Interviewer: The target is a bacterial MEKHLA domain-containing protein, with this sequence: MKQYPSPENGYLHEHADLLISSYQRLTGKKLIDSRHVDIGKALFDADFVVVSHGTESDPIFNYGNKSALKSFELSWSEFVALPSRKSAKPLDRDERQDLLARVTAFGFIDDYRGLRISSTGRTFWIENATVWNLIDNNGAFRGQAAMFKP

The starting minibinder is: MSRRRREKVKFKEEEIKEIFGNNPDYVEVFRLALKAFNAEGEEAVELIKEAQKKVEKNGIDPAEFIRLVEKYNGGHNRFFYRFLRALLNPVIF

Backbone model:
Amino acid sequence: MKQYPSPENGYLHEHADLLISSYQRLTGKKLIDSRHVDIGKALFDADFVVVSHGTESDPIFNYGNKSALKSFELSWSEFVALPSRKSAKPLDRDERQDLLARVTAFGFIDDYRGLRISSTGRTFWIENATVWNLIDNNGAFRGQAAMFKP
Amino acid sequence: MSRRRREKVKFKEEEIKEIFGNNPDYVEVFRLALKAFNAEGEEAVELIKEAQKKVEKNGIDPAEFIRLVEKYNGGHNRFFYRFLRALLNPVIF
Repeated sequence: MKQYPSPENGYLHEHADLLISSYQRLTGKKLIDSRHVDIGKALFDADFVVVSHGTESDPIFNYGNKSALKSFELSWSEFVALPSRKSAKPLDRDERQDLLARVTAFGFIDDYRGLRISSTGRTFWIENATVWNLIDNNGAFRGQAAMFKP
Repeated sequence: MSRRRREKVKFKEEEIKEIFGNNPDYVEVFRLALKAFNAEGEEAVELIKEAQKKVEKNGIDPAEFIRLVEKYNGGHNRFFYRFLRALLNPVIF
């Protein structure tokens, strides 16, 4: 799963399915337009950013599509070694607590706003971002994902 | 998000005491989590926020909390357990 998305691994098809199905289940919206499209490739090539991390206590990114790699100015290998917290400026404490409670209550937030940091130290705002929990077919929490337009 | 009615989850006081014994902070967080699970909308959000603040303030170990609940091995509601894990280990991108 940490391998670069390519035709040989179906562009990480199983992980892409986790991202897409969790998004639809929680938000009621489609992240990718068609079930008959190569969903791994479609997600990797999308013109919006999609990133995710796992369940460890200091979560490390485990996926970023091409738009994400461009926005953060990182190679794949660098990105999937990066703790998610290092890509962002800290939120205000009260704001963070409210967002944590909301994502717990609903499984997602679709009006997330935050300041992100690229590998070169350049900051950029993300607005109206969707953050959603990754829940597999057995109901197990697999991490969290975000989507935003660059 | 869908706001369908779901079966509410209840625990008797004796069950809660069996799970946590004489740990009033654990009991309080558990009660808030139950109330939040059975609530909707902004009420649920506020109850979750209160529970999460108490977890942080009192240094409650999420792994220990979950282990105690799972050890009880009583009537299970897997959606409540999933919710409880999310509440105790919240993540925001």

Designer: All the structures and binding outcomes here are computed, and none is measured.

Interviewer: What do F37Y and I48T do to the binder?

Designer: Together they are predicted to impair binding. Position 37, in helix 2, stays clear of the target either way. In helix 3, I48 rests against the target's A101, T104 and A105, and threonine no longer reaches A105. A smaller, more polar side chain probably covers this patch less well, though F37Y could contribute.

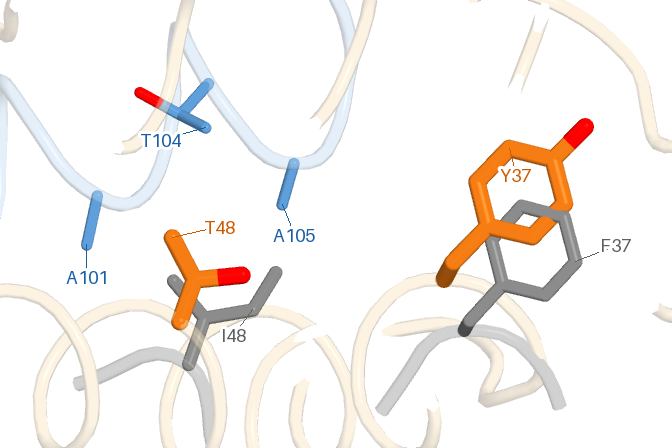
The design with I48T and F37Y near target A101, T104 and A105, with the old side chain gray, the new one orange and target residues blue. In every panel, a dashed line is a polar contact in that particular model; the discussion ignores those that don't recur across predictions.

Interviewer: How about E42A with I92K?

Designer: That is predicted to be very harmful, and the binder's placement becomes uncertain. Originally, E42 forms a salt bridge with target R102, while I92, in the terminal loop, nestles among target R96, L99, L100, Y112 and V131. Removing the bridge or putting a charge into that largely hydrophobic pocket could each be responsible.

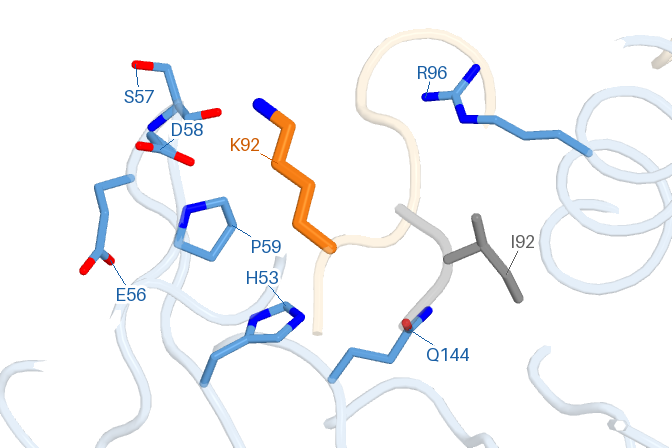
I92K laid onto the earlier design's pose, near target H53, P59, R96 and Q144.

Interviewer: And E56R with F93L?

Designer: Binding is predicted to be severely impaired. Binder position 56, in helix 3, trades its salt bridge with target R93 for a hydrogen bond to Q97. At the binder's tip, leucine keeps much of phenylalanine's pocket but loses target S52, V131 and Q144. Either the charge reversal or the altered fit could explain it.

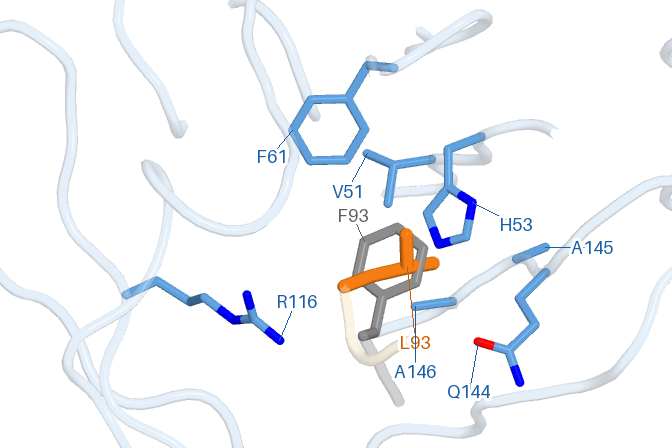
F93L among target V51, H53, F61 and Q144.

Interviewer: What happens with K53Q and I92L?

Designer: The pair is predicted to be beneficial, and becomes the best design so far. In helix 3, K53 simply leans on target Q97, whereas glutamine hydrogen-bonds to it. L92 keeps isoleucine's partners except V131, and neighboring F93 shifts toward target Y112. The new hydrogen bond may help, but neither change is isolated.

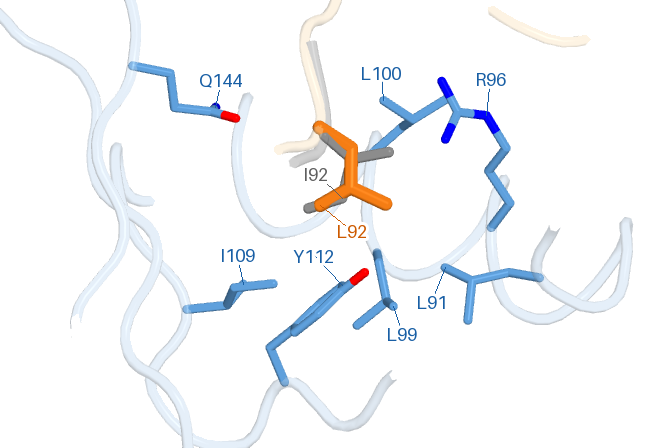
I92L beside target R96, L99, L100 and Y112.

Interviewer: Building on that, what about E56M and F93Y?

Designer: They are predicted to be strongly deleterious. Methionine gives up glutamate's salt bridge to target R93 and hydrogen bond to Q97. Tyrosine loses target Y112, V131 and the backbone hydrogen bond to Q144. Its hydroxyl may suit the pocket poorly, but as with F93L, the binder's E56 disappears too, so the causes are entangled.

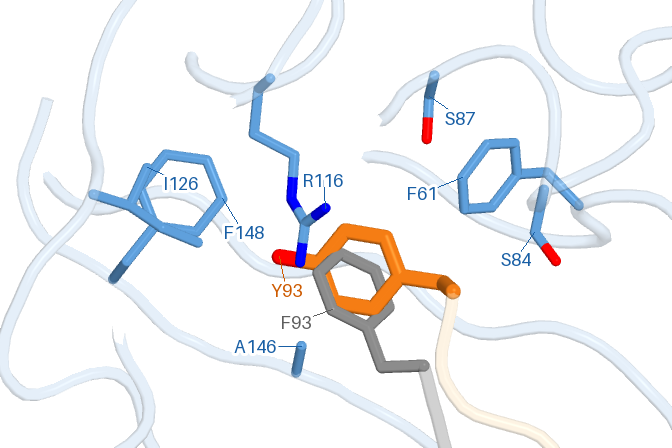
F93Y near target F61, R116 and A146.

Interviewer: Where do I48M and R82F lead?

Designer: To a design in which binding is predicted to be badly impaired. M48 touches the same target residues as isoleucine. In helix 5, F82 still meets target G139 but cannot make arginine's hydrogen bond to the N138 backbone. Binder E56 also loses its salt bridge, so the cost may be spread across the interface.

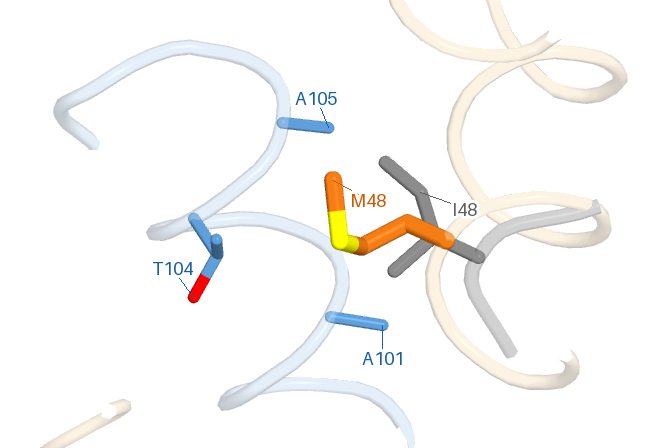
I48M against target A101, T104 and A105.

Interviewer: And V45H alongside R82Y?

Designer: This design is also predicted to be very harmful. In helix 3, histidine keeps valine's contacts with target A101, R102 and F106, but the nearby E42 salt bridge to R102 disappears, perhaps through crowding. Y82 lies against target G139 and A140 without arginine's hydrogen bond. An aromatic ring may be a poor fit there, though neither ring appears as a lone change.

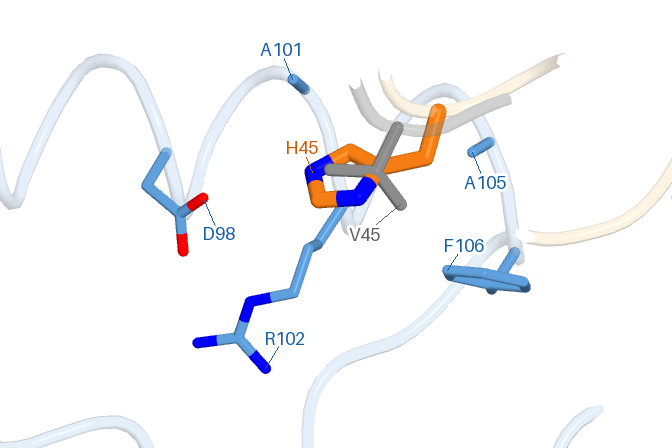
V45H facing target A101, R102 and F106.

Interviewer: What comes of A86I with F93I?

Designer: They are predicted to improve binding, and this becomes the best design so far. In helix 5, A86 only grazes target T104, while isoleucine reaches both T104 and F141. I93 gives up Y112 but gains target S52, H53 and A145, plus a backbone hydrogen bond to R116. Both plausibly fill their spaces better, so they share the credit.

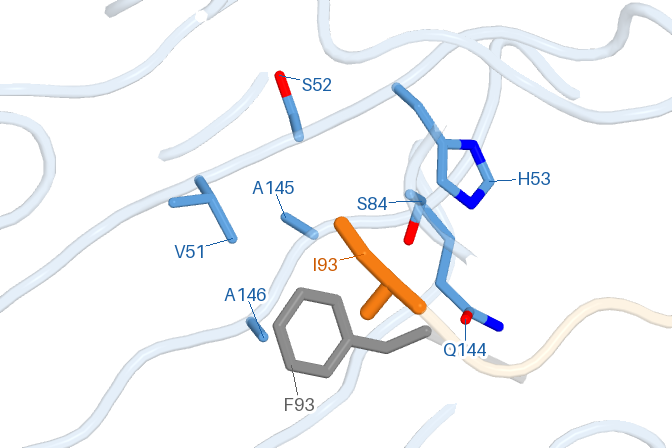
F93I among target V51, S52, H53 and Q144.

Interviewer: From there, what do A44M and V91S do?

Designer: They are predicted to be neutral, so neither is kept. In helix 3, methionine reaches target A105, where alanine has no lasting contact. In the loop, serine hydrogen-bonds to target H53 instead of resting against it, and retains the backbone bond to Q144. Extra contact evidently need not bring a gain.

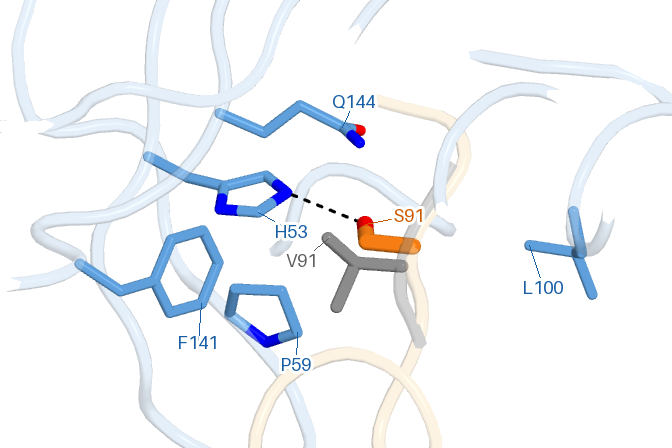
V91S near target H53 and Q144.

Interviewer: How does Q52Y fare with R82M?

Designer: The combination is predicted to be harmless, without advancing the design. In helix 3, tyrosine preserves glutamine's hydrogen bond to target T104, adds one to the L100 backbone, and spreads over Q97, L100 and A101. M82 loses a hydrogen bond to target G139 but touches I135 and F141. So arginine seems dispensable here, unless the tyrosine compensates.

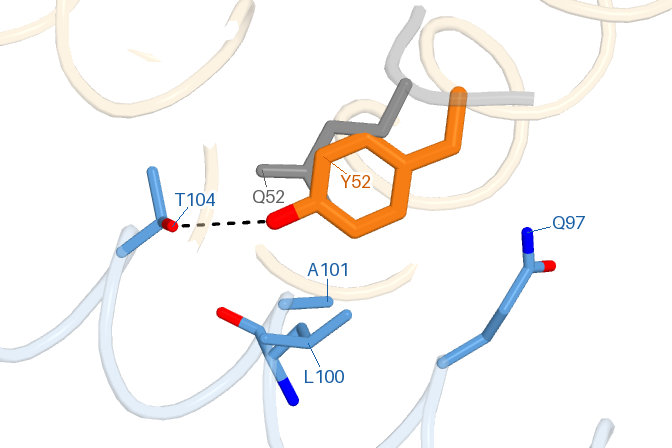
Q52Y alongside target Q97, L100, A101 and T104.

Interviewer: And Q52Y with P90Q instead?

Designer: Again the effect is predicted to be neutral. Tyrosine makes the same contacts. In the loop, position 90 exchanges proline's contact with target L100 for a backbone hydrogen bond to R96. The tyrosine appears tolerated but brings no clear gain with either partner, and the best design so far stands.

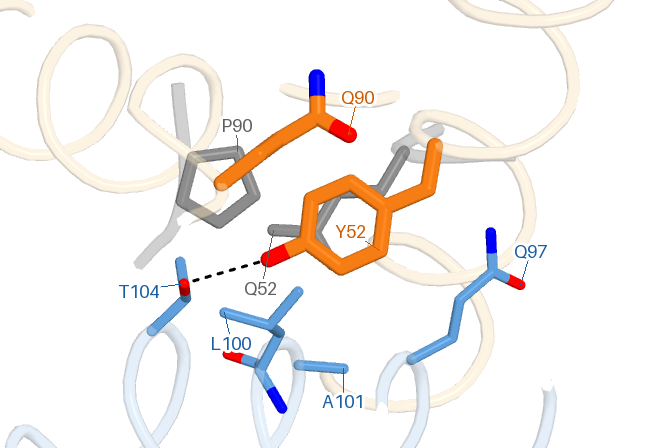
The design with Q52Y and P90Q, near target Q97, L100, A101 and T104.

Interviewer: What about Q52F and L92K?

Designer: A large impairment of binding is predicted. Phenylalanine touches target L100 and A101 but cannot hydrogen-bond to T104. Lysine abandons leucine's place against target L99 and Y112 and lies near the positively charged R96. Binder I93 also loses its backbone bond to Q144. With the earlier I92K, this suggests the pocket disfavors positive charge, though both designs carry another change.

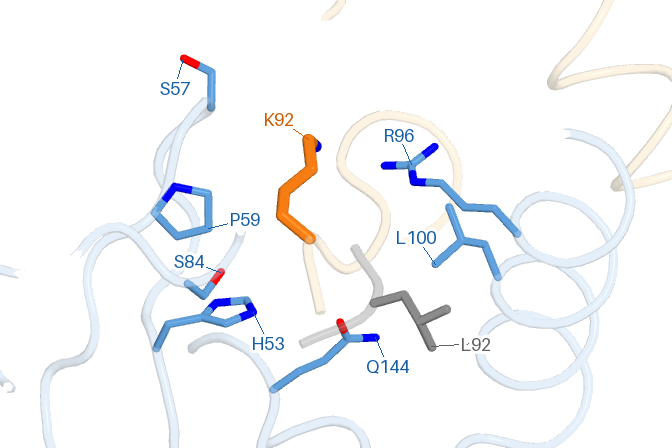
L92K near target P59, S84 and R96.

Interviewer: What is the outcome for Q53E with L92A?

Designer: It is predicted to be deleterious. Glutamate still touches target Q97 but loses glutamine's hydrogen bond. Alanine keeps target L99 but falls short of Y112, probably leaving the pocket underfilled. Either loss could matter.

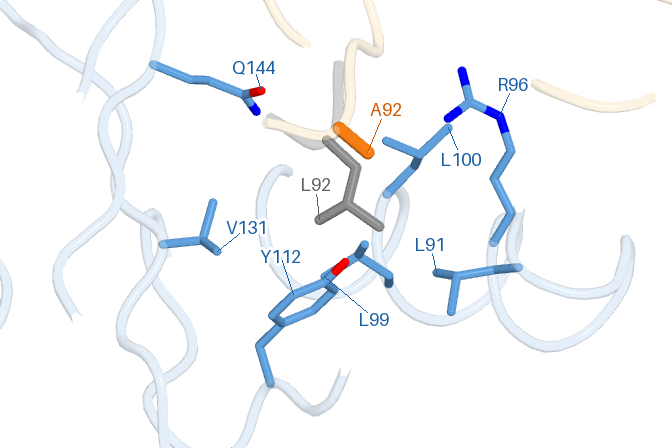
L92A near target L99 and Y112.

Interviewer: And R78K with L92P?

Designer: Those changes are predicted to be harmful. Binder R78, in helix 5, only brushes target N138 and G139, and lysine makes no lasting contact. Proline moves from target L99 and Y112 to R96 and L100, and I93 loses its backbone bond to Q144. The rigid ring may distort the loop, making it the likelier cause.

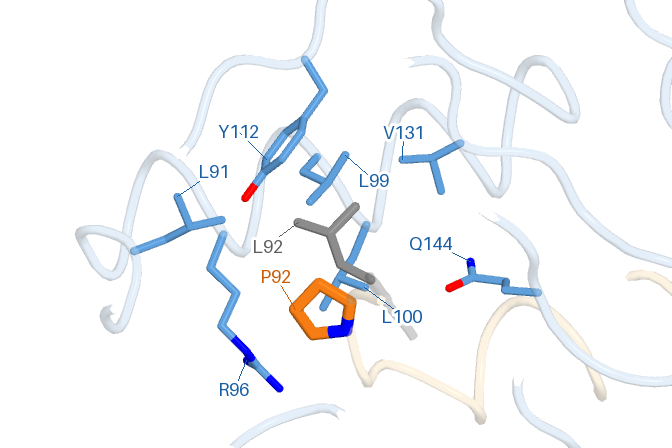
L92P among target R96, L99, L100 and Y112.

Interviewer: What happens with K49A and V91A?

Designer: Binding is predicted to stay about the same. Position 49, in helix 3, loses its salt bridge to target D98 and touches Q97 instead. A91 shifts from target H53 and Q144 to P59, dropping its backbone hydrogen bond. Neither interaction appears essential, although a new bond from the binder's P90 backbone to target R96 may compensate.

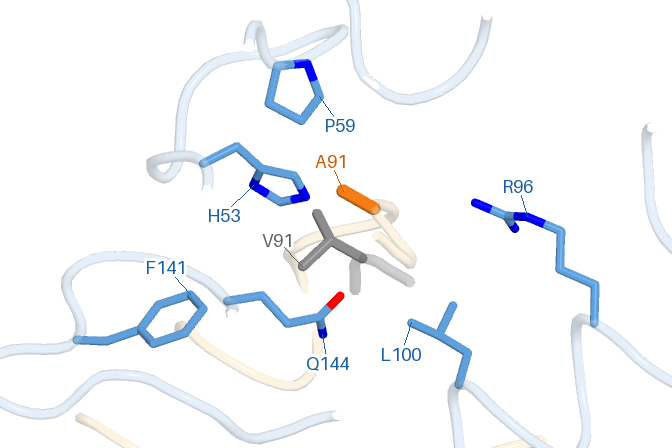
V91A near target H53, P59 and Q144.

Interviewer: And F83W with V91A?

Designer: That pair is predicted to be harmless, with no gain. In helix 5, tryptophan keeps phenylalanine's contact with target T104 and adds a hydrogen bond to its backbone, while binder I86 loses touch with T104. Here A91 loses target H53 but retains its backbone bond to Q144. Position 91 seems to accept small side chains readily.

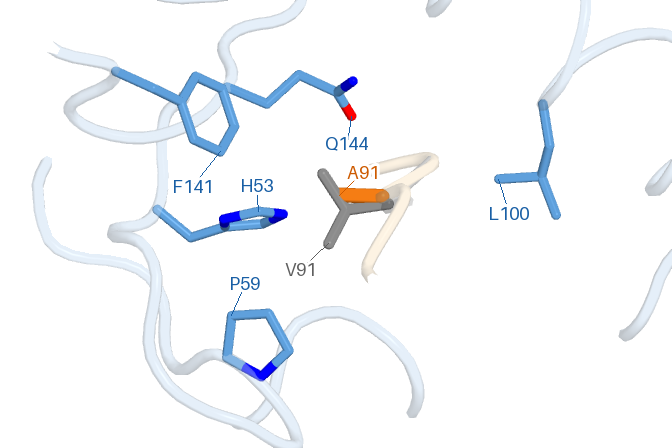
V91A beside target H53, F141 and Q144.

Interviewer: Which design is best overall?

Designer: The one carrying K53Q, A86I, I92L and F93I. It is predicted to bind far better than the start, with a confidently modelled interface. Its sequence is: MSRRRREKVKFKEEEIKEIFGNNPDYVEVFRLALKAFNAEGEEAVELIKEAQQKVEKNGIDPAEFIRLVEKYNGGHNRFFYRFLRILLNPVLI

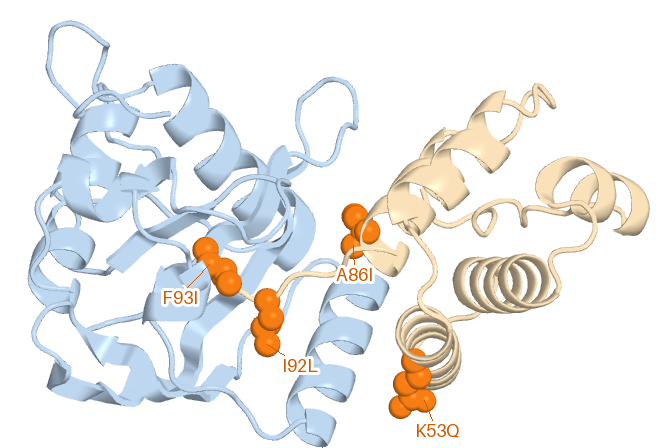
The final complex, with the target pale blue, the binder pale orange and side chains that differ from the start as orange spheres.

Interviewer: So what does this target want from a binder?

Designer: The predictions favor a hydrophobic tip, with leucine at 92 against target L99 and Y112, and isoleucine at 93 among V51, F61, V131 and A146, its backbone bonded to R116 and Q144. Isoleucine at 86 covers target T104 and F141.

Along helix 3, they favor V45 and I48 against the target helix around A101, glutamine at 53 bonding to Q97, and a side chain at 52 that hydrogen-bonds to T104. Glutamates at 42 and 56 look worth keeping, though the final model shows no salt bridge from 56. Binder positions 44, 49, 83, 90 and 91 seem more forgiving.

The predictions disfavor designs with lysine, alanine or proline at 92, leucine or tyrosine at 93, phenylalanine or tyrosine at 82, histidine at 45, or threonine or methionine at 48. Since every change comes paired with another, each preference remains an inference.